# Nanobody mutations against a bacterial DUF7768 domain-containing protein

The target was a bacterial DUF7768 domain-containing protein.

Target sequence: MSVWHRGGAAGFIPAARKENKLAYICSPYRGNAYKRIRNIAYARHITRVALELGYTPIATHLYLPQILNDDIPAQRRRGLKAGKDILNTCGTIIIGAKYGISEGMASEIEAATGKDTIIII

Starting nanobody, numbered sequentially: EVQLVESGGGLVQPGGSLRLSCAASGFTDDFYVIAWFRQAPGKEREGVSGILVAGGLTYYADSVKGRFTISSDNAKNTVYLQMNSLRPEDTAVYYCARDAGEIVRAGNSESYAYWGKGTLVTVSS

All structures and binding outcomes reported here were computed by a model rather than measured.

## L to W at position 52

Mutating L to W at position 52, in CDR2, lowered predicted affinity relative to the starting design. The leucine had rested against target A97 and I101. The candidate could not be placed reliably, so crowding by the larger ring was only a possible explanation.

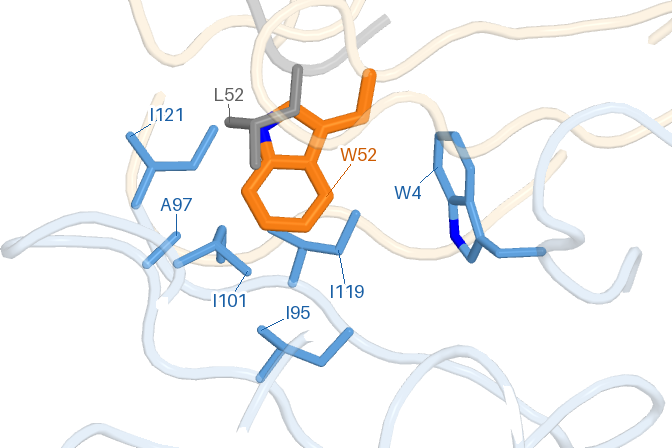
L to W at position 52 near target A97 and I101, with the old side chain gray, the new one orange and target residues blue. Throughout, dashed lines are the polar contacts of just the one model drawn; a bond that most other predictions lack is treated as absent in the text.

## T to L at position 58 and V to M at position 104

This candidate combined T to L at position 58 (CDR2) with V to M at position 104 (CDR3) and scored below the starting design. Binder T58 had grazed target W4, while binder V104 had formed a backbone hydrogen bond with target I119. No dependable structure emerged, and neither mutation could be singled out.

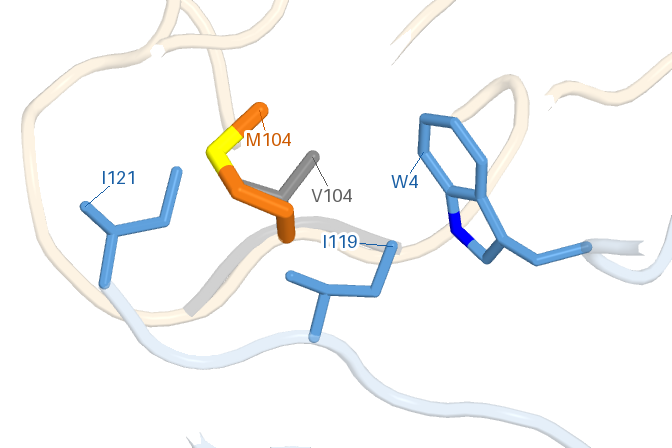
V to M at position 104, with target W4, I119 and I121.

## N to D at position 108

With N to D at position 108, in CDR3, predicted affinity was essentially unchanged. Neither residue consistently touched the target, which may explain why the added negative charge mattered little. The mutation was not kept.

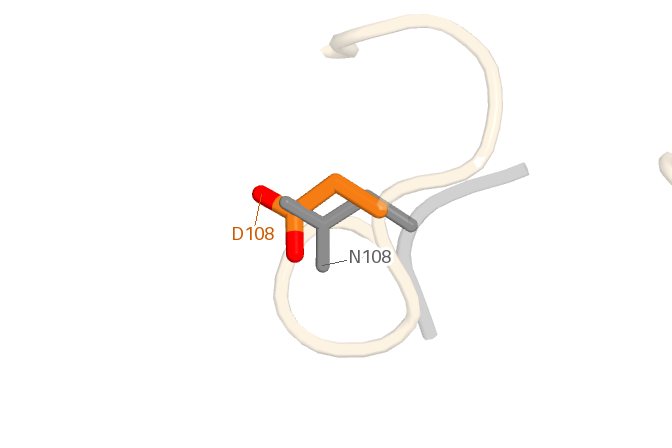
N to D at position 108, with no target residue near enough to draw.

## G to M at position 55 and G to A at position 101

Predicted affinity was lower with G to M at position 55 (CDR2) and G to A at position 101 (CDR3). These glycines had lightly touched target I101 and I121, respectively. Side chains may have restricted the loops, but the candidate's placement was too uncertain to tell.

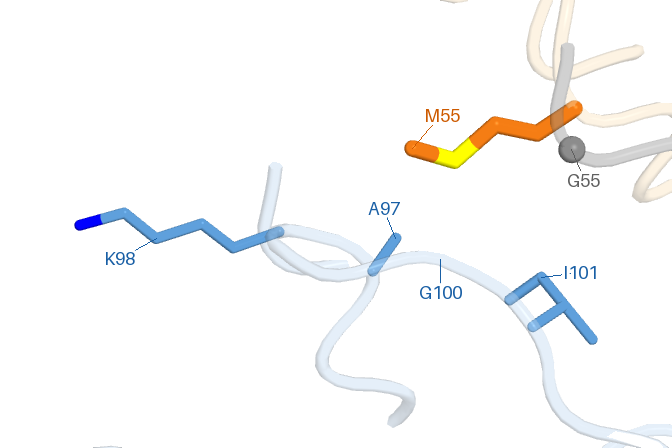
G to M at position 55, with target A97, K98, G100 and I101.

## V to F at position 104

A candidate with V to F at position 104 scored below the starting design and lacked a reliable pose. The valine's hydrogen bond to target I119 ran between backbones. Valine favors an extended backbone, so it may have supported this pairing better than phenylalanine or methionine.

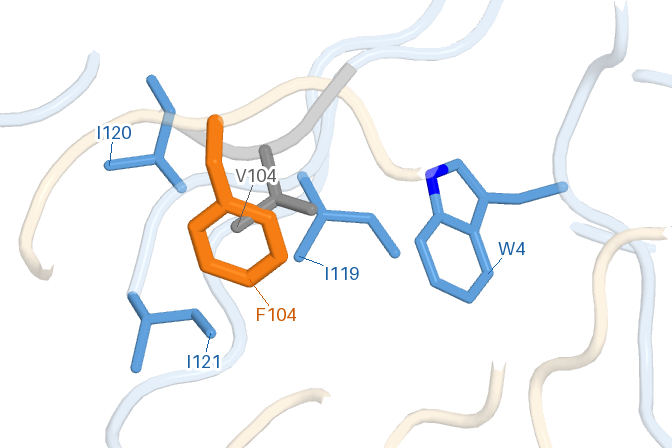
V to F at position 104, overlaid on the earlier pose beside target I119, I120 and I121.

## G to Q at position 56

Changing G to Q at position 56, in CDR2, left predicted affinity about level. The glycine had made no persistent contact, and the glutamine's contacts could not be established. The starting design remained the current lead.

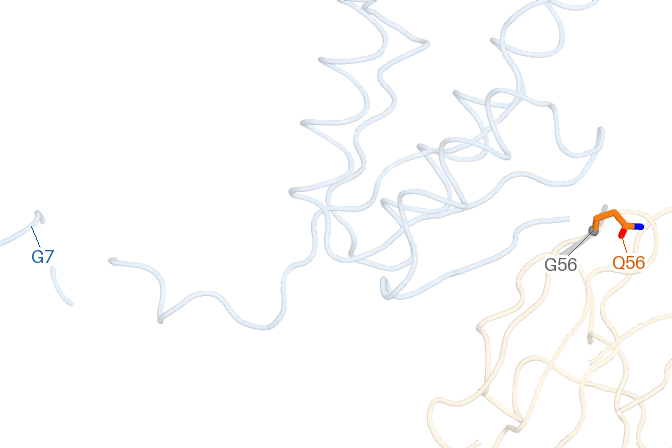
G to Q at position 56, with target G7.

## R to Y at position 105

Predicted affinity was far higher after R to Y at position 105, in CDR3, and this candidate became the current lead. Arginine had lain against target I118, whereas tyrosine reached both I118 and I13. An uncharged aromatic ring probably suited these hydrophobic residues better.

The binder also shifted. Its L57 met target I101, and its framework residues D62 and K65 formed hydrogen bonds to the target backbone at G114 and A112. Binder F31, L52 and I103 lost contact with target G100, I101 and V49, respectively.

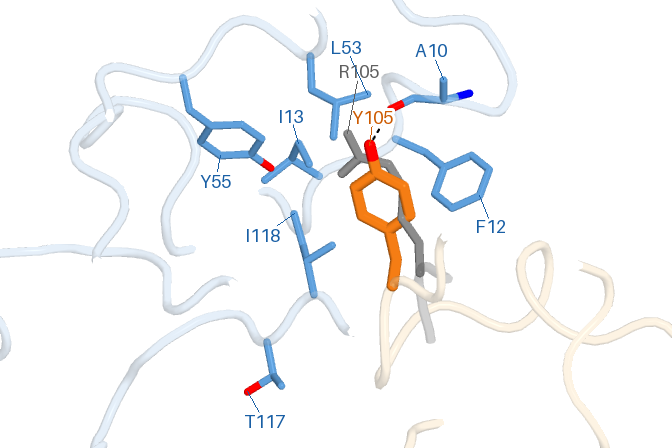
R to Y at position 105, with target residues including I13 and I118.

## E to V at position 102 and E to I at position 110

Two CDR3 mutations, E to V at position 102 and E to I at position 110, together scored far below the current lead. Binder V102 kept the backbone bond to target I121, and binder I110 settled against target F12, which the glutamate had only brushed. However, the pose moved, separating binder V33 from target I121 and binder K65 from target A112. Those losses may have outweighed the new packing.

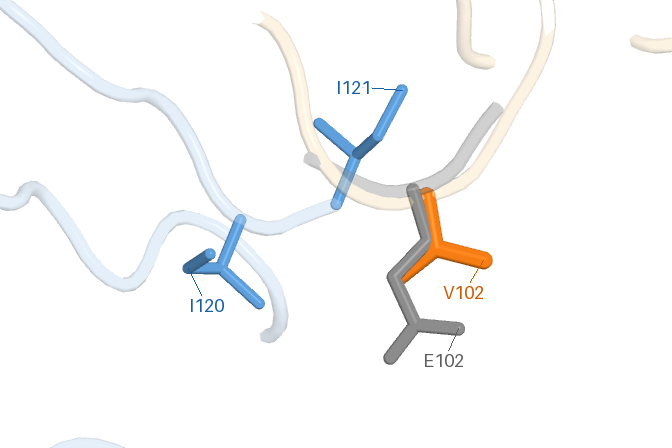
E to V at position 102 beside target I120 and I121, with the old binder overlaid on the new pose.

## E to S at position 102 and Y to P at position 105

Combining E to S at position 102 with Y to P at position 105 gave far lower predicted affinity. No trustworthy pose showed whether the backbone bond to target I121 survived. Proline removed the aromatic ring that had met target I13 and I118 and may have distorted the loop, although its effect was not isolated.

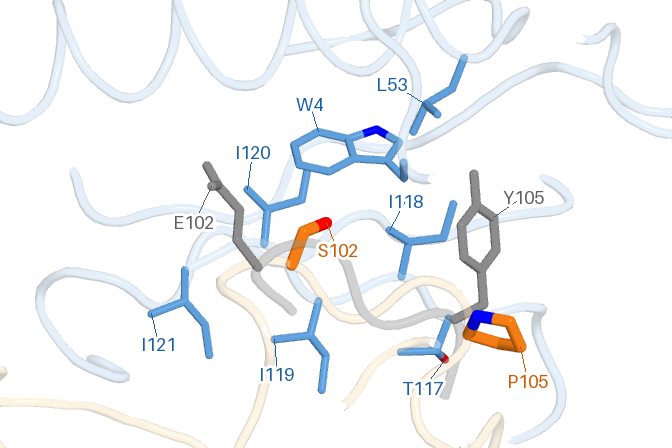
Y to P at position 105 and E to S at position 102, with target T117 through I121.

## G to I at position 55 and Y to W at position 105

The candidate carrying G to I at position 55 and Y to W at position 105 scored below the current lead. Isoleucine made fuller contact with target G100 and I101, while tryptophan kept target I118 and exchanged I13 for P14 and L53. In the shifted pose, binder K65 met target T113 but lost its bond to target A112, and binder V104 left target I121. The larger side chains thus came with both gains and losses.

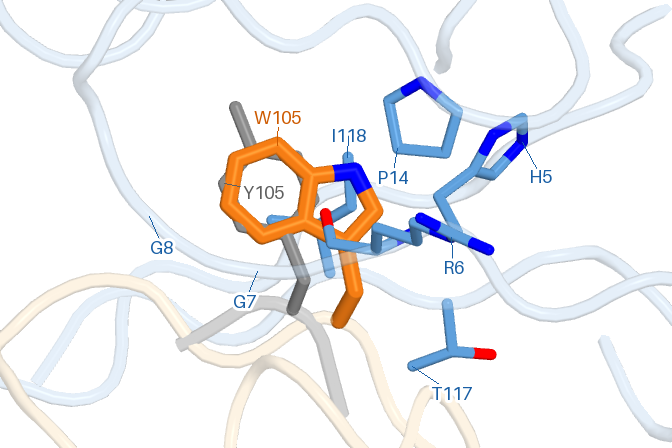
Y to W at position 105, with target residues including P14 and I118.

## V to I at position 33 and E to S at position 102

Together, V to I at position 33 (CDR1) and E to S at position 102 scored above the current lead, and both were carried forward. Valine had contacted target I121, and the longer isoleucine also reached I119, plausibly filling the hydrophobic surface better. Serine preserved the backbone bond to target I121.

Binder K65 traded its bond to target A112 for hydrogen bonds to target E110 and T113 and a salt bridge with that glutamate. Binder D62 lost its bond to target G114, and binder V104 its packing against target I121. Neither mutation could be credited alone.

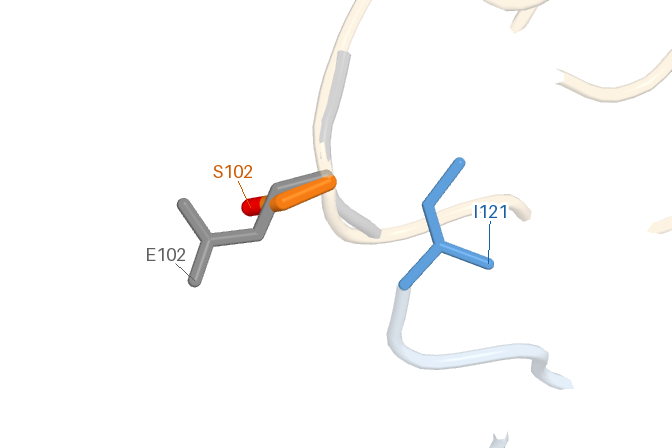
E to S at position 102, with target I121.

## S to G at position 102 and A to T at position 106

Predicted affinity was far lower with S to G at position 102 and A to T at position 106, both in CDR3. Their backbone bonds to target I121 and T117 persisted, and threonine added a hydrogen bond to target T117 and contact with I119. The binder shifted, gaining packing through its I103 and V104, but its F31, L52 and K65 lost interactions with target K98, I121 and the E110 backbone, respectively.

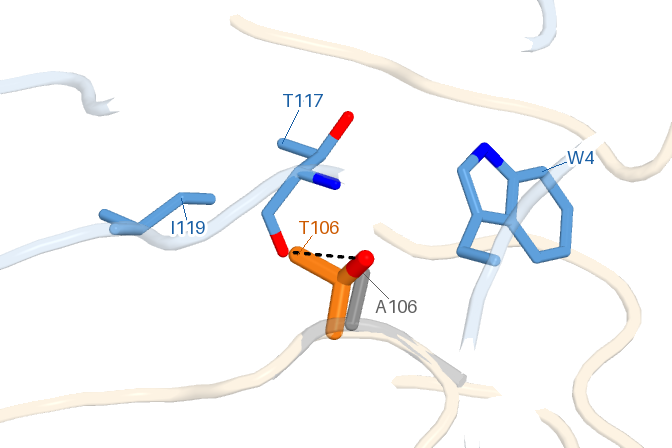
A to T at position 106 beside target T117 and I119, with the old binder overlaid on the new pose.

## A to V at position 106

On its own, A to V at position 106 scored far below the current lead. Valine retained alanine's contacts with target T117 and added I119, while binder I103 reached target L53. Yet binder F31, L52 and K65 lost the same interactions as in the preceding candidate. A branched side chain here apparently cost more elsewhere than it gained locally.

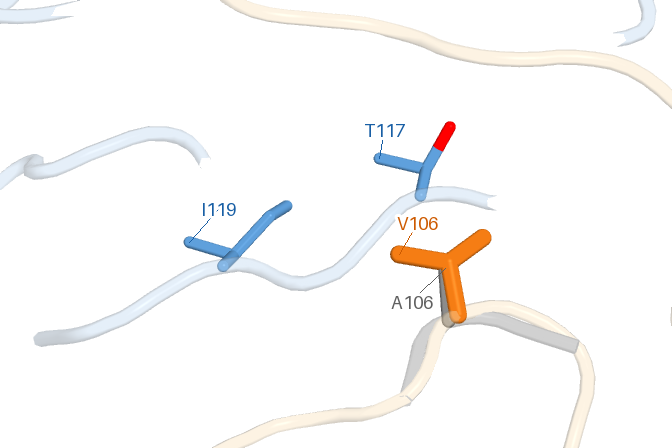
A to V at position 106, with target T117 and I119.

## D to N at position 99 and E to L at position 110

Mutating D to N at position 99 and E to L at position 110 gave higher predicted affinity, and the candidate became the current lead. Direct contacts did not explain this: before and after, position 99 only grazed target I121 and position 110 had no stable partner. The pose shifted, restoring binder D62's bond to target G114, while binder K65 lost its bonds to target E110 and its packing against T113. Removing two negative charges from CDR3 may have helped.

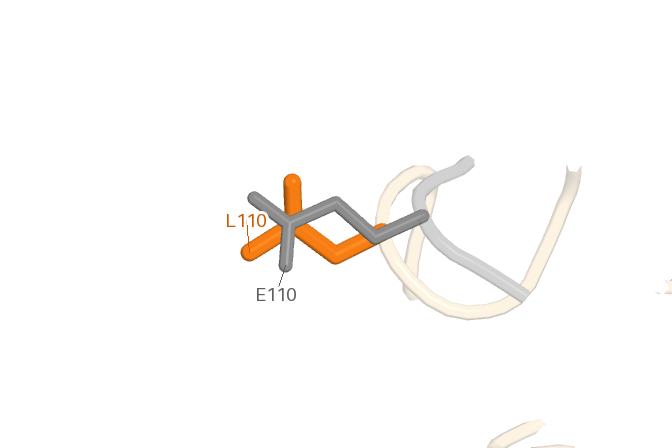
E to L at position 110, with no target residue near enough to draw.

## Y to V at position 105 and A to T at position 106

Pairing Y to V at position 105 with A to T at position 106 lowered predicted affinity. Valine kept target I118 and added F12 and P14, while threonine added a bond to target T117 and contact with I119. These gains did not account for the result, although it agreed with the earlier candidates that enlarged position 106.

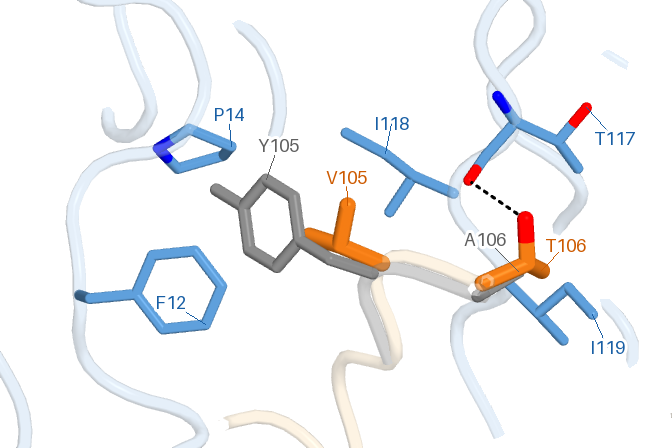
Y to V at position 105 and A to T at position 106 near target F12, P14 and T117 through I119, with the old binder overlaid on the new pose.

## Y to Q at position 32 and L to V at position 52

With Y to Q at position 32 (CDR1) and L to V at position 52, the candidate scored below the current lead. Glutamine lost tyrosine's marginal contact with target I121. Leucine had sat against that same residue, but the shorter valine only skimmed it and target I119. This looser packing may have outweighed a new contact between binder L57 and target I95.

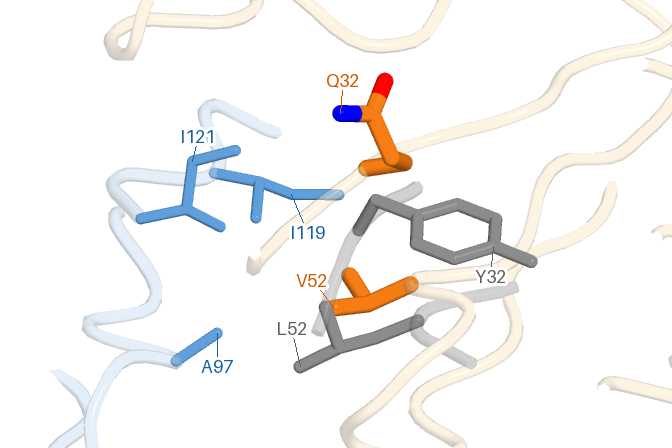
L to V at position 52 and Y to Q at position 32, with target A97, I119 and I121.

## Final design and target preferences

The best design scored far above the start and had a confidently predicted interface. It carried V to I at position 33, D to N at position 99, E to S at position 102, R to Y at position 105 and E to L at position 110.

Final sequence: EVQLVESGGGLVQPGGSLRLSCAASGFTDDFYIIAWFRQAPGKEREGVSGILVAGGLTYYADSVKGRFTISSDNAKNTVYLQMNSLRPEDTAVYYCARNAGSIVYAGNSLSYAYWGKGTLVTVSS

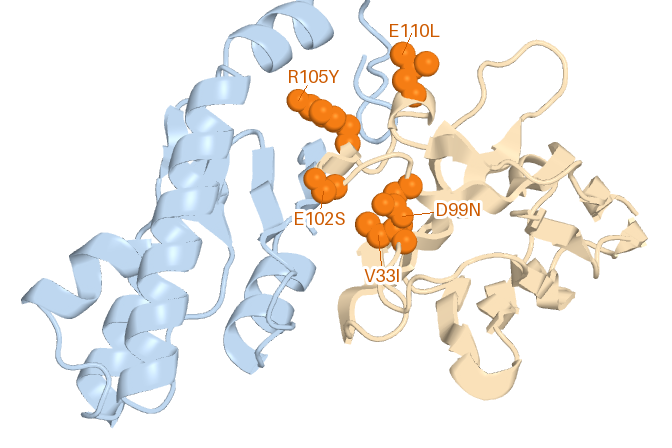
The final complex, with the target pale blue, the binder pale orange and the mutated side chains as orange spheres.

The predictions favored a CDR3 backbone paired with the target's strand and chain end, with binder S102, V104 and A106 bonded to target I121, I119 and T117. Hydrophobic side chains surrounded this pairing: binder Y105 covered target I118, binder F31, I33 and L52 met target I121, and binder I33, L57 and Y59 met target I119. Binder D62 added a hydrogen bond to target G114.

The clearest preferences were for tyrosine at position 105 and a small alanine at 106, followed by valine at 104 and a medium-sized leucine at 52. Isoleucine at 33 with serine at 102, and neutral residues at 99 and 110, were supported only as pairs. The predictions disfavored branching at 106, large rings at 52 or 104, and every tested combination that replaced binder Y105. Extra local contacts did not by themselves mean higher predicted affinity.